# Substitutions in a minibinder against a bacterial ABM domain-containing protein

The binder covers a mostly helical surface of its target, a bacterial ABM domain-containing protein. Alanines, valines, phenylalanines and a tryptophan make much of this surface nonpolar, with charged residues alongside them.

Target sequence: MITVGMNYHVIPGKQSDFEEKFAAVMKALEAAEGHTHSSLWKDVADDASYLITSEWSEEQAFTDFIRSQAFKDVTTWGKEQILSGRPQHKVYKH

Starting binder, 82 residues: GPASSKNIITAELKKYTLEFDLKTGKLRLFRDGKDITEKYSKEKKEMEKIINKYRNDPKNMAAIALGPYVFLFFVLSKEEQQ

Folding the sequences together gives this model.
Amino acid sequence: MITVGMNYHVIPGKQSDFEEKFAAVMKALEAAEGHTHSSLWKDVADDASYLITSEWSEEQAFTDFIRSQAFKDVTTWGKEQILSGRPQHKVYKH
Amino acid sequence: GPASSKNIITAELKKYTLEFDLKTGKLRLFRDGKDITEKYSKEKKEMEKIINKYRNDPKNMAAIALGPYVFLFFVLSKEEQQ
């Protein structure tokens, strides 16, 4: 089991929209083989700073999802329509 | 009734609903139940092309399920500017 951490700094005033988008993405992840649980955390010292933790059964399951051409094509389309920075991520092994 | 077991992926965000029909490969967009698909027909076709390219391989189901939600994020961004 692994945990992936992804940091976001949201434009002030867009926090509620970001939280709603996270909840929507969780519905898509219901179809992801190997995904077990994800959580959204807010930095108590910075109301615009968030961490997403995403738990996967194996690193390969996460890698297969995020490196697939399907994921890249969908997210590239979204990026081109909605200009925003790409989230950073780290893999944490247990 | 039994029609509720259709092969349709439904994504909801605020007052918007996007339906993707796995049999036809078509997206339909609703605002408060009203079909507004034609307002975004270009973007609909673009996203349909991406999803339909990958939907026949079960390994891609999570990634293509993300497509409808990414489309809704785009729609929300445009509708908030109006």
């Amino acid at each position: 089991m692994i945990t992936v951490g992804m940091n976001y700094h949201v434009i002030p005033g867009k926090q509620s929209d970001f939280e709603e988008k996270f909840a929507a993405v969780m519905k898509a992840l219901e179809a992801a083989e190997g995904h077990t649980h994800s959580s959204l955390w807010k930095d108590v010292a910075d109301d615009a700073s968030y961490l997403i933790t995403s738990e996967w059964s194996e690193e390969q399951a996460f890698t297969d999802f995020i490196r697939s051409q399907a994921f890249k094509d969908v997210t590239t389309w979204g990026k081109e329509q909605i200009l925003s920075g790409r989230p950073q991520h780290k893999v944490y092994k247990h | 009734g039994p029609a509720s077991s259709k092969n349709i992926i439904t994504a909801e965000l605020k007052k918007y609903t996007l339906e993707f029909d796995l049999k036809t490969g078509k997206l339909r967009l609703f605002r408060d139940g009203k079909d507004i698909t034609e307002k975004y027909s270009k973007e609909k076709k673009e996203m349909e092309k991406i999803i339909n390219k990958y939907r026949n391989d079960p390994k891609n189901m999570a990634a293509i399920a993300l497509g409808p939600y990414v489309f809704l994020f785009f729609v929300l961004s445009k509708e908030e500017q109006q």

All structures and binding effects here are computed, and would need confirming by experiment. Each variant is made from, and compared with, the best design so far, called the template.

1. Will the target be bound less tightly with histidine in place of the binder's Lys14, tryptophan in place of Ile50, isoleucine in place of Met61 and glutamine in place of Phe73? Yes, far less tightly, by prediction. In the template, Lys14 forms salt bridges with target Asp17 and Glu20, Ile50 lies against Asp73, Val74 and Trp77, and Phe73 covers Lys21, Ala24 and Val25, while Met61 only grazes Ala31. The variant has no reliable bound structure, and the loss cannot be pinned on one substitution.

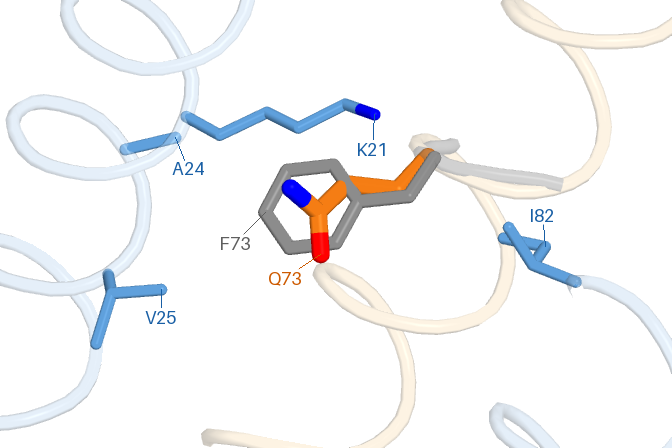
Glutamine (orange) in place of Phe73 (gray), laid onto the template's pose, with target Lys21, Ala24 and Val25 (blue). Throughout, dashed lines are the polar contacts of just the one model drawn; a bond that most other predictions lack is treated as absent in the text.

2. With tyrosine in place of both Ile50 and Leu66, asparagine in place of Lys53 and valine in place of Phe74, would the binder hold on more firmly? No, the predicted hold is much weaker, and the binder's placement becomes uncertain. Leu66 ordinarily sits among target Val25, Ala28, Phe71 and Val74, and Phe74 meets Trp77, Gln81 and Ile82. Tyrosines may crowd the interface while valine leaves a gap, but these effects cannot be separated.

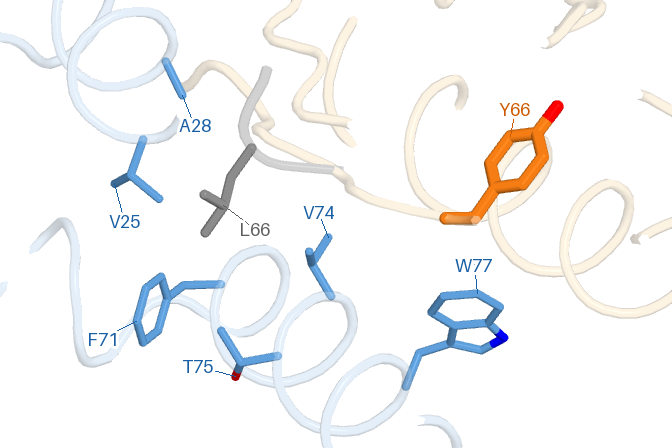
Tyrosine in place of Leu66, laid onto the template's pose, with target Val25, Ala28, Phe71 and Val74.

3. Is phenylalanine in place of Ala63 a favourable change? No, it is computed to be strongly unfavourable in this template. Ala63, on the binder's second helix, fits against target Ala70 and Phe71. No dependable complex emerges with the ring, which suggests that this design has trouble accommodating it.

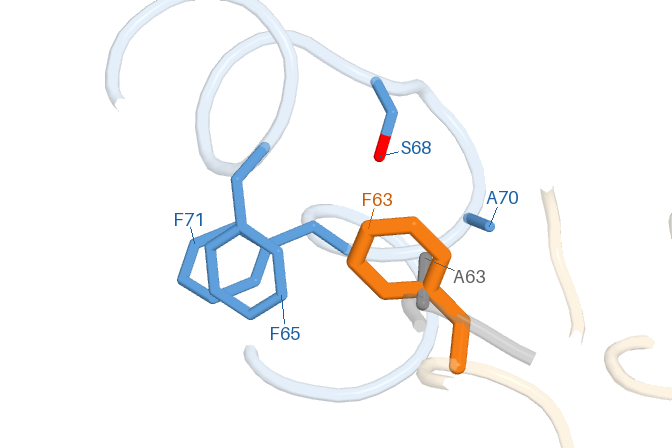
Phenylalanine in place of Ala63, with target Phe65, Ser68, Ala70 and Phe71.

4. Is methionine's replacement worth making, with glutamine in place of Met47? Probably not; binding is predicted to fall sharply, with no convincing bound arrangement. Met47, on the first helix, rests against target Trp77. Glutamine has similar reach, but its polar amide is probably a poorer partner for the indole ring.

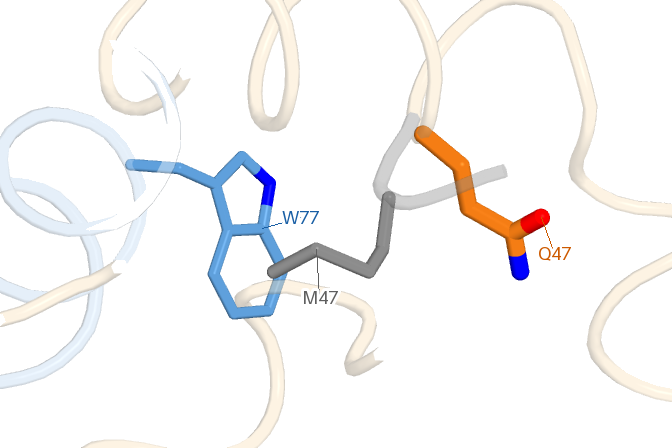
Glutamine in place of Met47, laid onto the template's pose, with target Trp77.

5. Could methionine in place of Ala62 boost binding? No, a large reduction is expected. The alanine's methyl group tucks against target Ala31, Ala32 and Phe65. A long side chain may not fit there, although the variant's structure is too uncertain to show it.

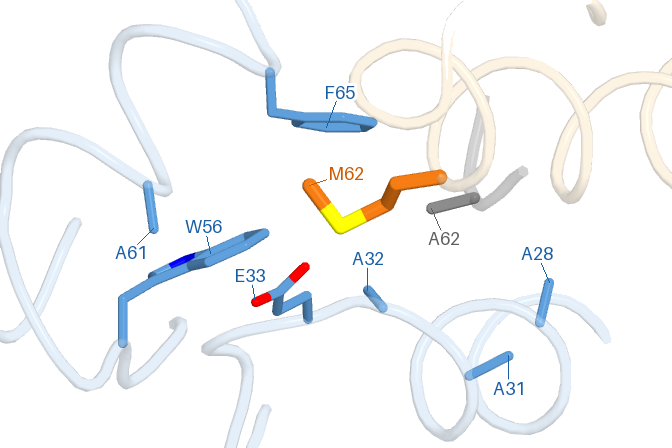
Methionine in place of Ala62, with target Ala28, Ala31, Ala32 and Phe65.

6. Will the target be bound less tightly with lysine in place of Glu80? No, about equally tightly in the prediction. Glu80 forms a salt bridge with the target's Lys14 but also lies near the like charge of target Asp17. Lysine gives up both the attraction and the repulsion, which may cancel, and merely brushes Asp17. Binder Leu66 also loses touch with target Val25. The starting design remains the template.

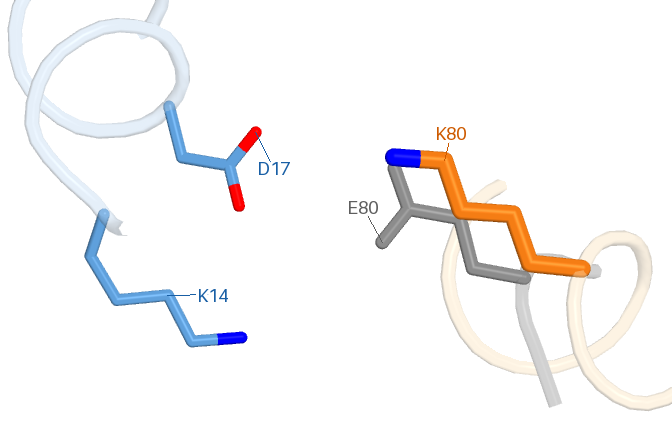
Lysine in place of Glu80, with target Lys14 and Asp17.

7. With leucine in place of Ile51, would the binder hold on more firmly? Yes, a firmer hold is predicted. Ile51, on the first helix, has no lasting contact with the target, and leucine only just reaches target Val74. Meanwhile binder Lys14 loses its salt bridge to Asp17, so the contacts do not readily explain the gain. This variant becomes the template.

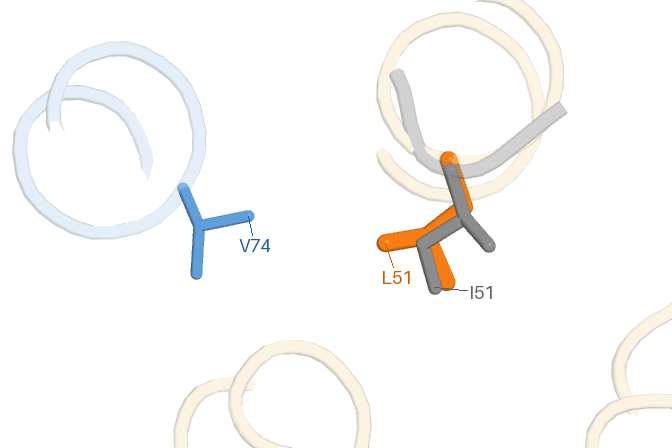
Leucine in place of Ile51, with target Val74.

8. Is it favourable to put methionine in place of Ala63 and asparagine in place of Phe73? No, the pair is predicted to be very unfavourable. Methionine adds contacts with target Phe65 and Val74, but binder Asn60 parts from Ala70 and Leu66 from target Phe71. Asparagine hydrogen-bonds to target Lys21 while giving up the ring's contact with Ala24. Lost nonpolar packing may outweigh the new bond, though either substitution could be responsible.

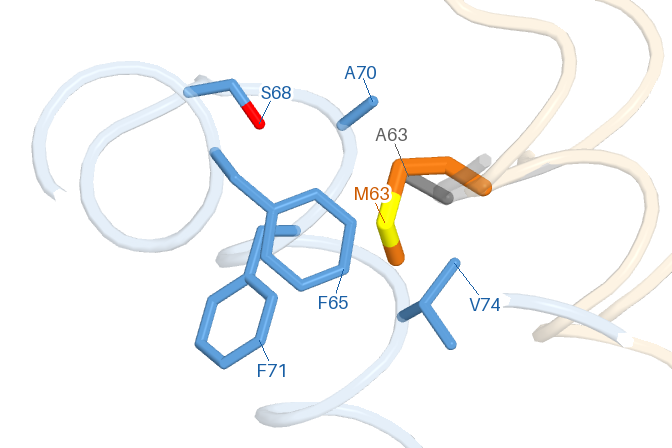
Methionine in place of Ala63, with target Phe65, Ala70, Phe71 and Val74.

9. Is phenylalanine in place of Ala63 worth having now that Leu51 is present? Probably not; binding is predicted to fall. The ring keeps target Ala70 and Phe71 and adds Phe65 and Ser68, and binder Lys14 regains Asp17. However, binder Asn60, Ala62 and Leu66 lose contact with Ala70, Phe65 and Val25 respectively. The ring seems to win its place at its neighbours' expense.

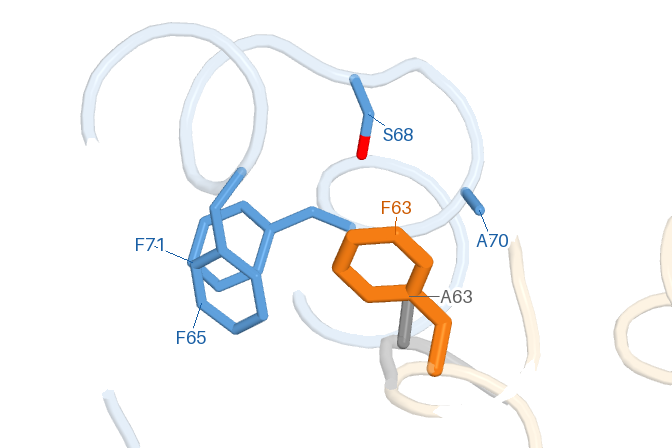
Phenylalanine in place of Ala63, beside target Phe65, Ser68, Ala70 and Phe71.

10. Could glutamate in place of Lys14, arginine in place of Tyr54 and methionine in place of both Glu43 and Lys78 boost binding? No, modelled binding drops steeply, and no trustworthy complex is found. In the template, Lys14 pairs with target Glu20, Glu43 leans on Trp77, and Tyr54 lies against Gln69 and Ala70 while hydrogen-bonding to Asp73. Lys78 makes no stable contact. Charge reversal and the missing tyrosine are plausible causes, but neither is tested alone.

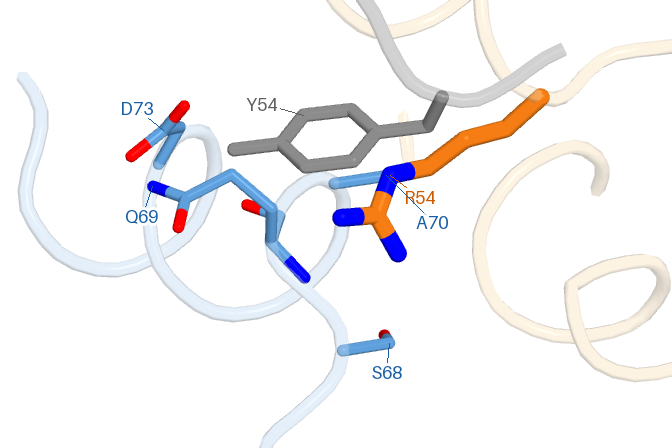
Arginine in place of Tyr54, with target Gln69, Ala70 and Asp73.

11. Will the target be bound less tightly with isoleucine in place of Val70? No, predicted binding is about the same. Valine, on the second helix, touches target Val74 and Trp77, and isoleucine also reaches Thr75. The extra carbon appears to fit without adding much, and the template is unchanged.

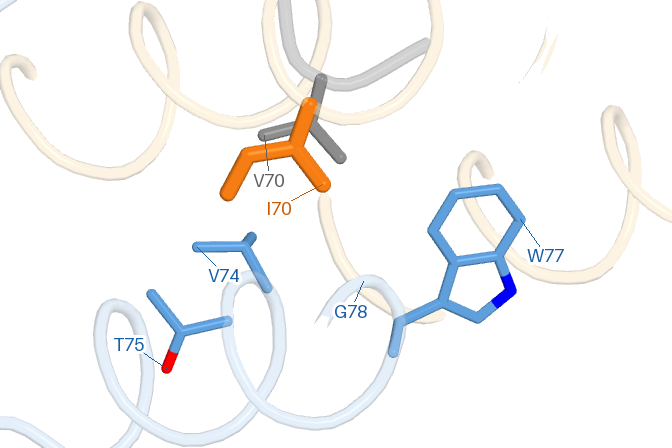
Isoleucine in place of Val70, with target Val74, Thr75 and Trp77.

12. With arginine in place of Phe73, would the binder hold on more firmly? No, far less firmly, as computed. Phenylalanine lies against target Lys21 and Ala24. Arginine loses Ala24 and brings a positive charge close to that of Lys21. Together with the glutamine and asparagine variants, this suggests that the position needs a nonpolar face.

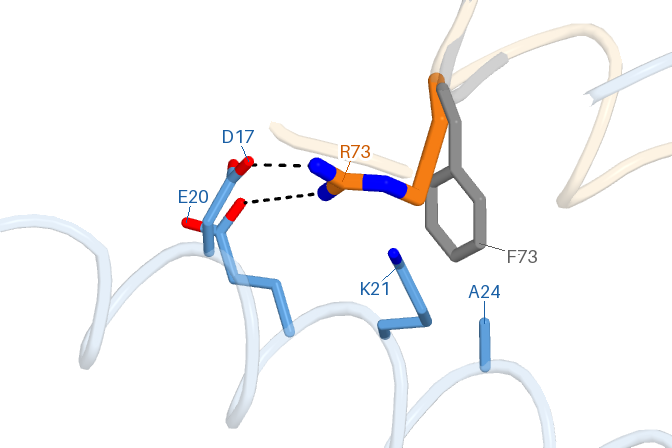
Arginine in place of Phe73, with target Asp17, Glu20, Lys21 and Ala24.

13. Is it favourable to combine phenylalanine in place of Ala63, leucine in place of Pro68, glutamate in place of Leu76 and lysine in place of Glu80? Yes, the prediction is favourable, and all four enter the template. Phe63 again meets target Phe65, Ser68, Ala70 and Phe71, while binder Tyr54, Asn60 and Ala62 lose Gln69, Ala70 and Phe65 respectively. Leu68 and Lys80 make no persistent contact, and Glu76 approaches the like charge of target Glu20, so the contacts leave the gain unexplained. Removing a proline might let the second helix accommodate the ring, but no variant isolates this.

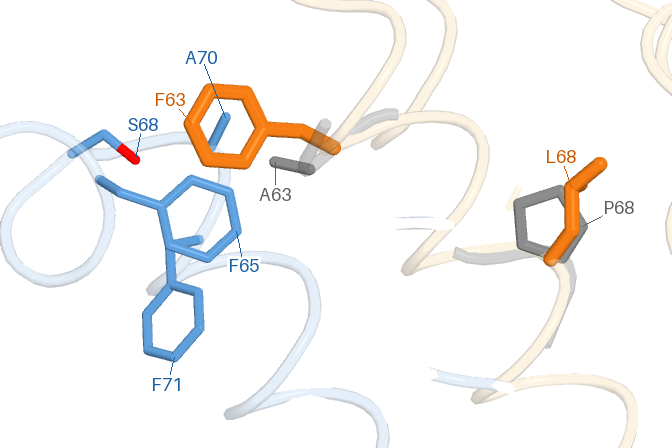
Phenylalanine in place of Ala63 and leucine in place of Pro68, with target Phe65, Ser68, Ala70 and Phe71.

14. Is it worth putting leucine in place of Met61 and isoleucine in place of Val70? Not for binding; little change is expected. Leucine settles against target Ala31, which methionine only skims, and isoleucine again adds Thr75. These extra contacts seem to count for little, and the template stays as it is.

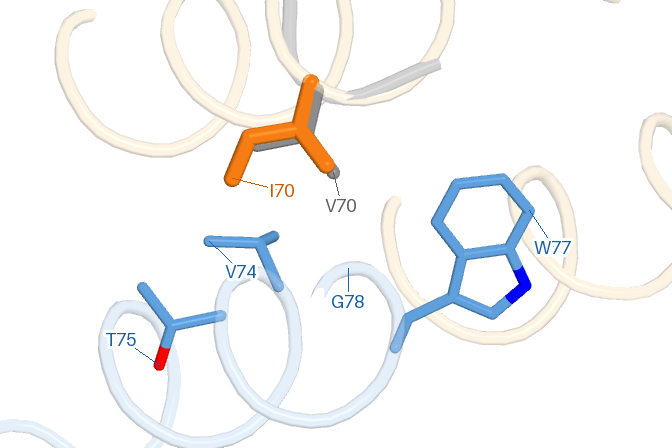
Isoleucine in place of Val70, beside target Val74, Thr75 and Trp77.

15. Could isoleucine in place of Val70 alone boost binding in this template? No, computed binding stays level. Isoleucine adds target Thr75 to Val74 and Trp77, and binder Leu66 recovers Val25. The site appears to accept either branched side chain, and the template keeps valine.

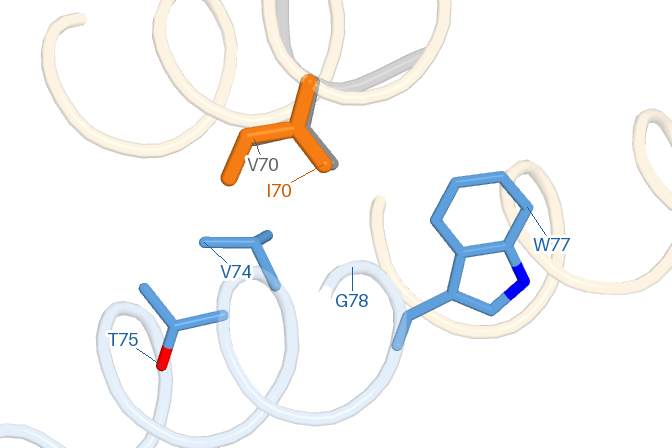
Isoleucine in place of Val70, with target Val74, Thr75, Trp77 and Gly78.

16. Will the target be bound less tightly with glycine in place of Lys14 and isoleucine in place of Val70? No, more tightly, by prediction, and both are kept. Glycine gives up the loop's salt bridge to target Glu20, but neighbouring Leu13 now lies against that residue, and isoleucine reaches Thr75 as before. Since isoleucine alone is neutral, the gain points to glycine, by itself or in combination. Its flexibility may help Leu13 settle.

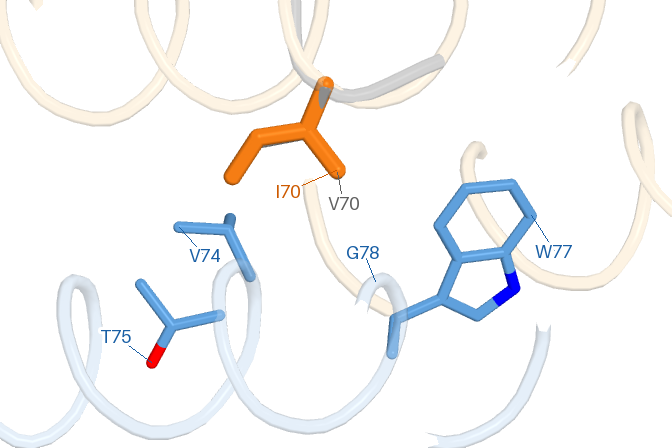
Isoleucine in place of Val70, beside target Val74, Thr75, Trp77 and Gly78.

Variant 16 is the best design overall and is predicted to bind far better than the start. It carries Gly14, Leu51, Phe63, Leu68, Ile70, Glu76 and Lys80.

Final sequence: GPASSKNIITAELGKYTLEFDLKTGKLRLFRDGKDITEKYSKEKKEMEKILNKYRNDPKNMAFIALGLYIFLFFVESKEKQQ

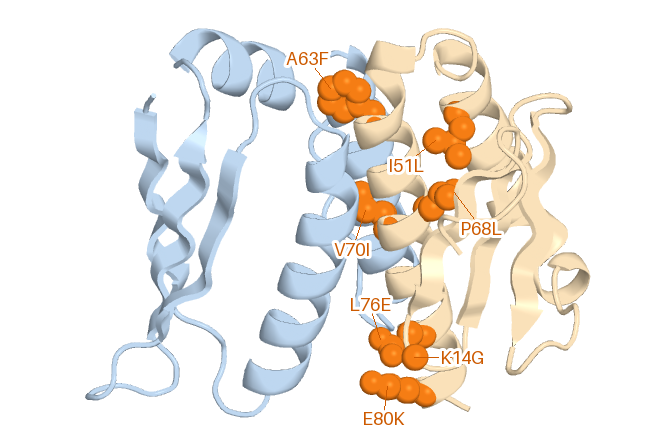
The whole final complex, with the target pale blue, the binder pale orange and the side chains that differ from the start as orange spheres.

For this target, the predictions favour broad nonpolar cover from two helices. Target Trp77 is surrounded by binder Glu43, Met47, Ile50, Ile70, Phe71 and Phe74, with a hydrogen bond from Glu46. Binder Leu66 covers target Phe71 and Val74, while binder Tyr69 and Phe73 lay aromatic rings around Ala24. Target Asp73 takes a hydrogen bond from Tyr54 and a salt bridge from Lys53.

On the binder, the predictions favour methionine at 47, leucine at 51, a small residue at 62, valine or isoleucine at 70 and phenylalanine at 73. Position 14 can take glycine and do without its salt bridge. They argue against polar glutamine at 47, a long side chain at 62 and positive charge at 73. A ring at 63 is disfavoured alone, and is part of a predicted gain only in the company of other substitutions in the same helix.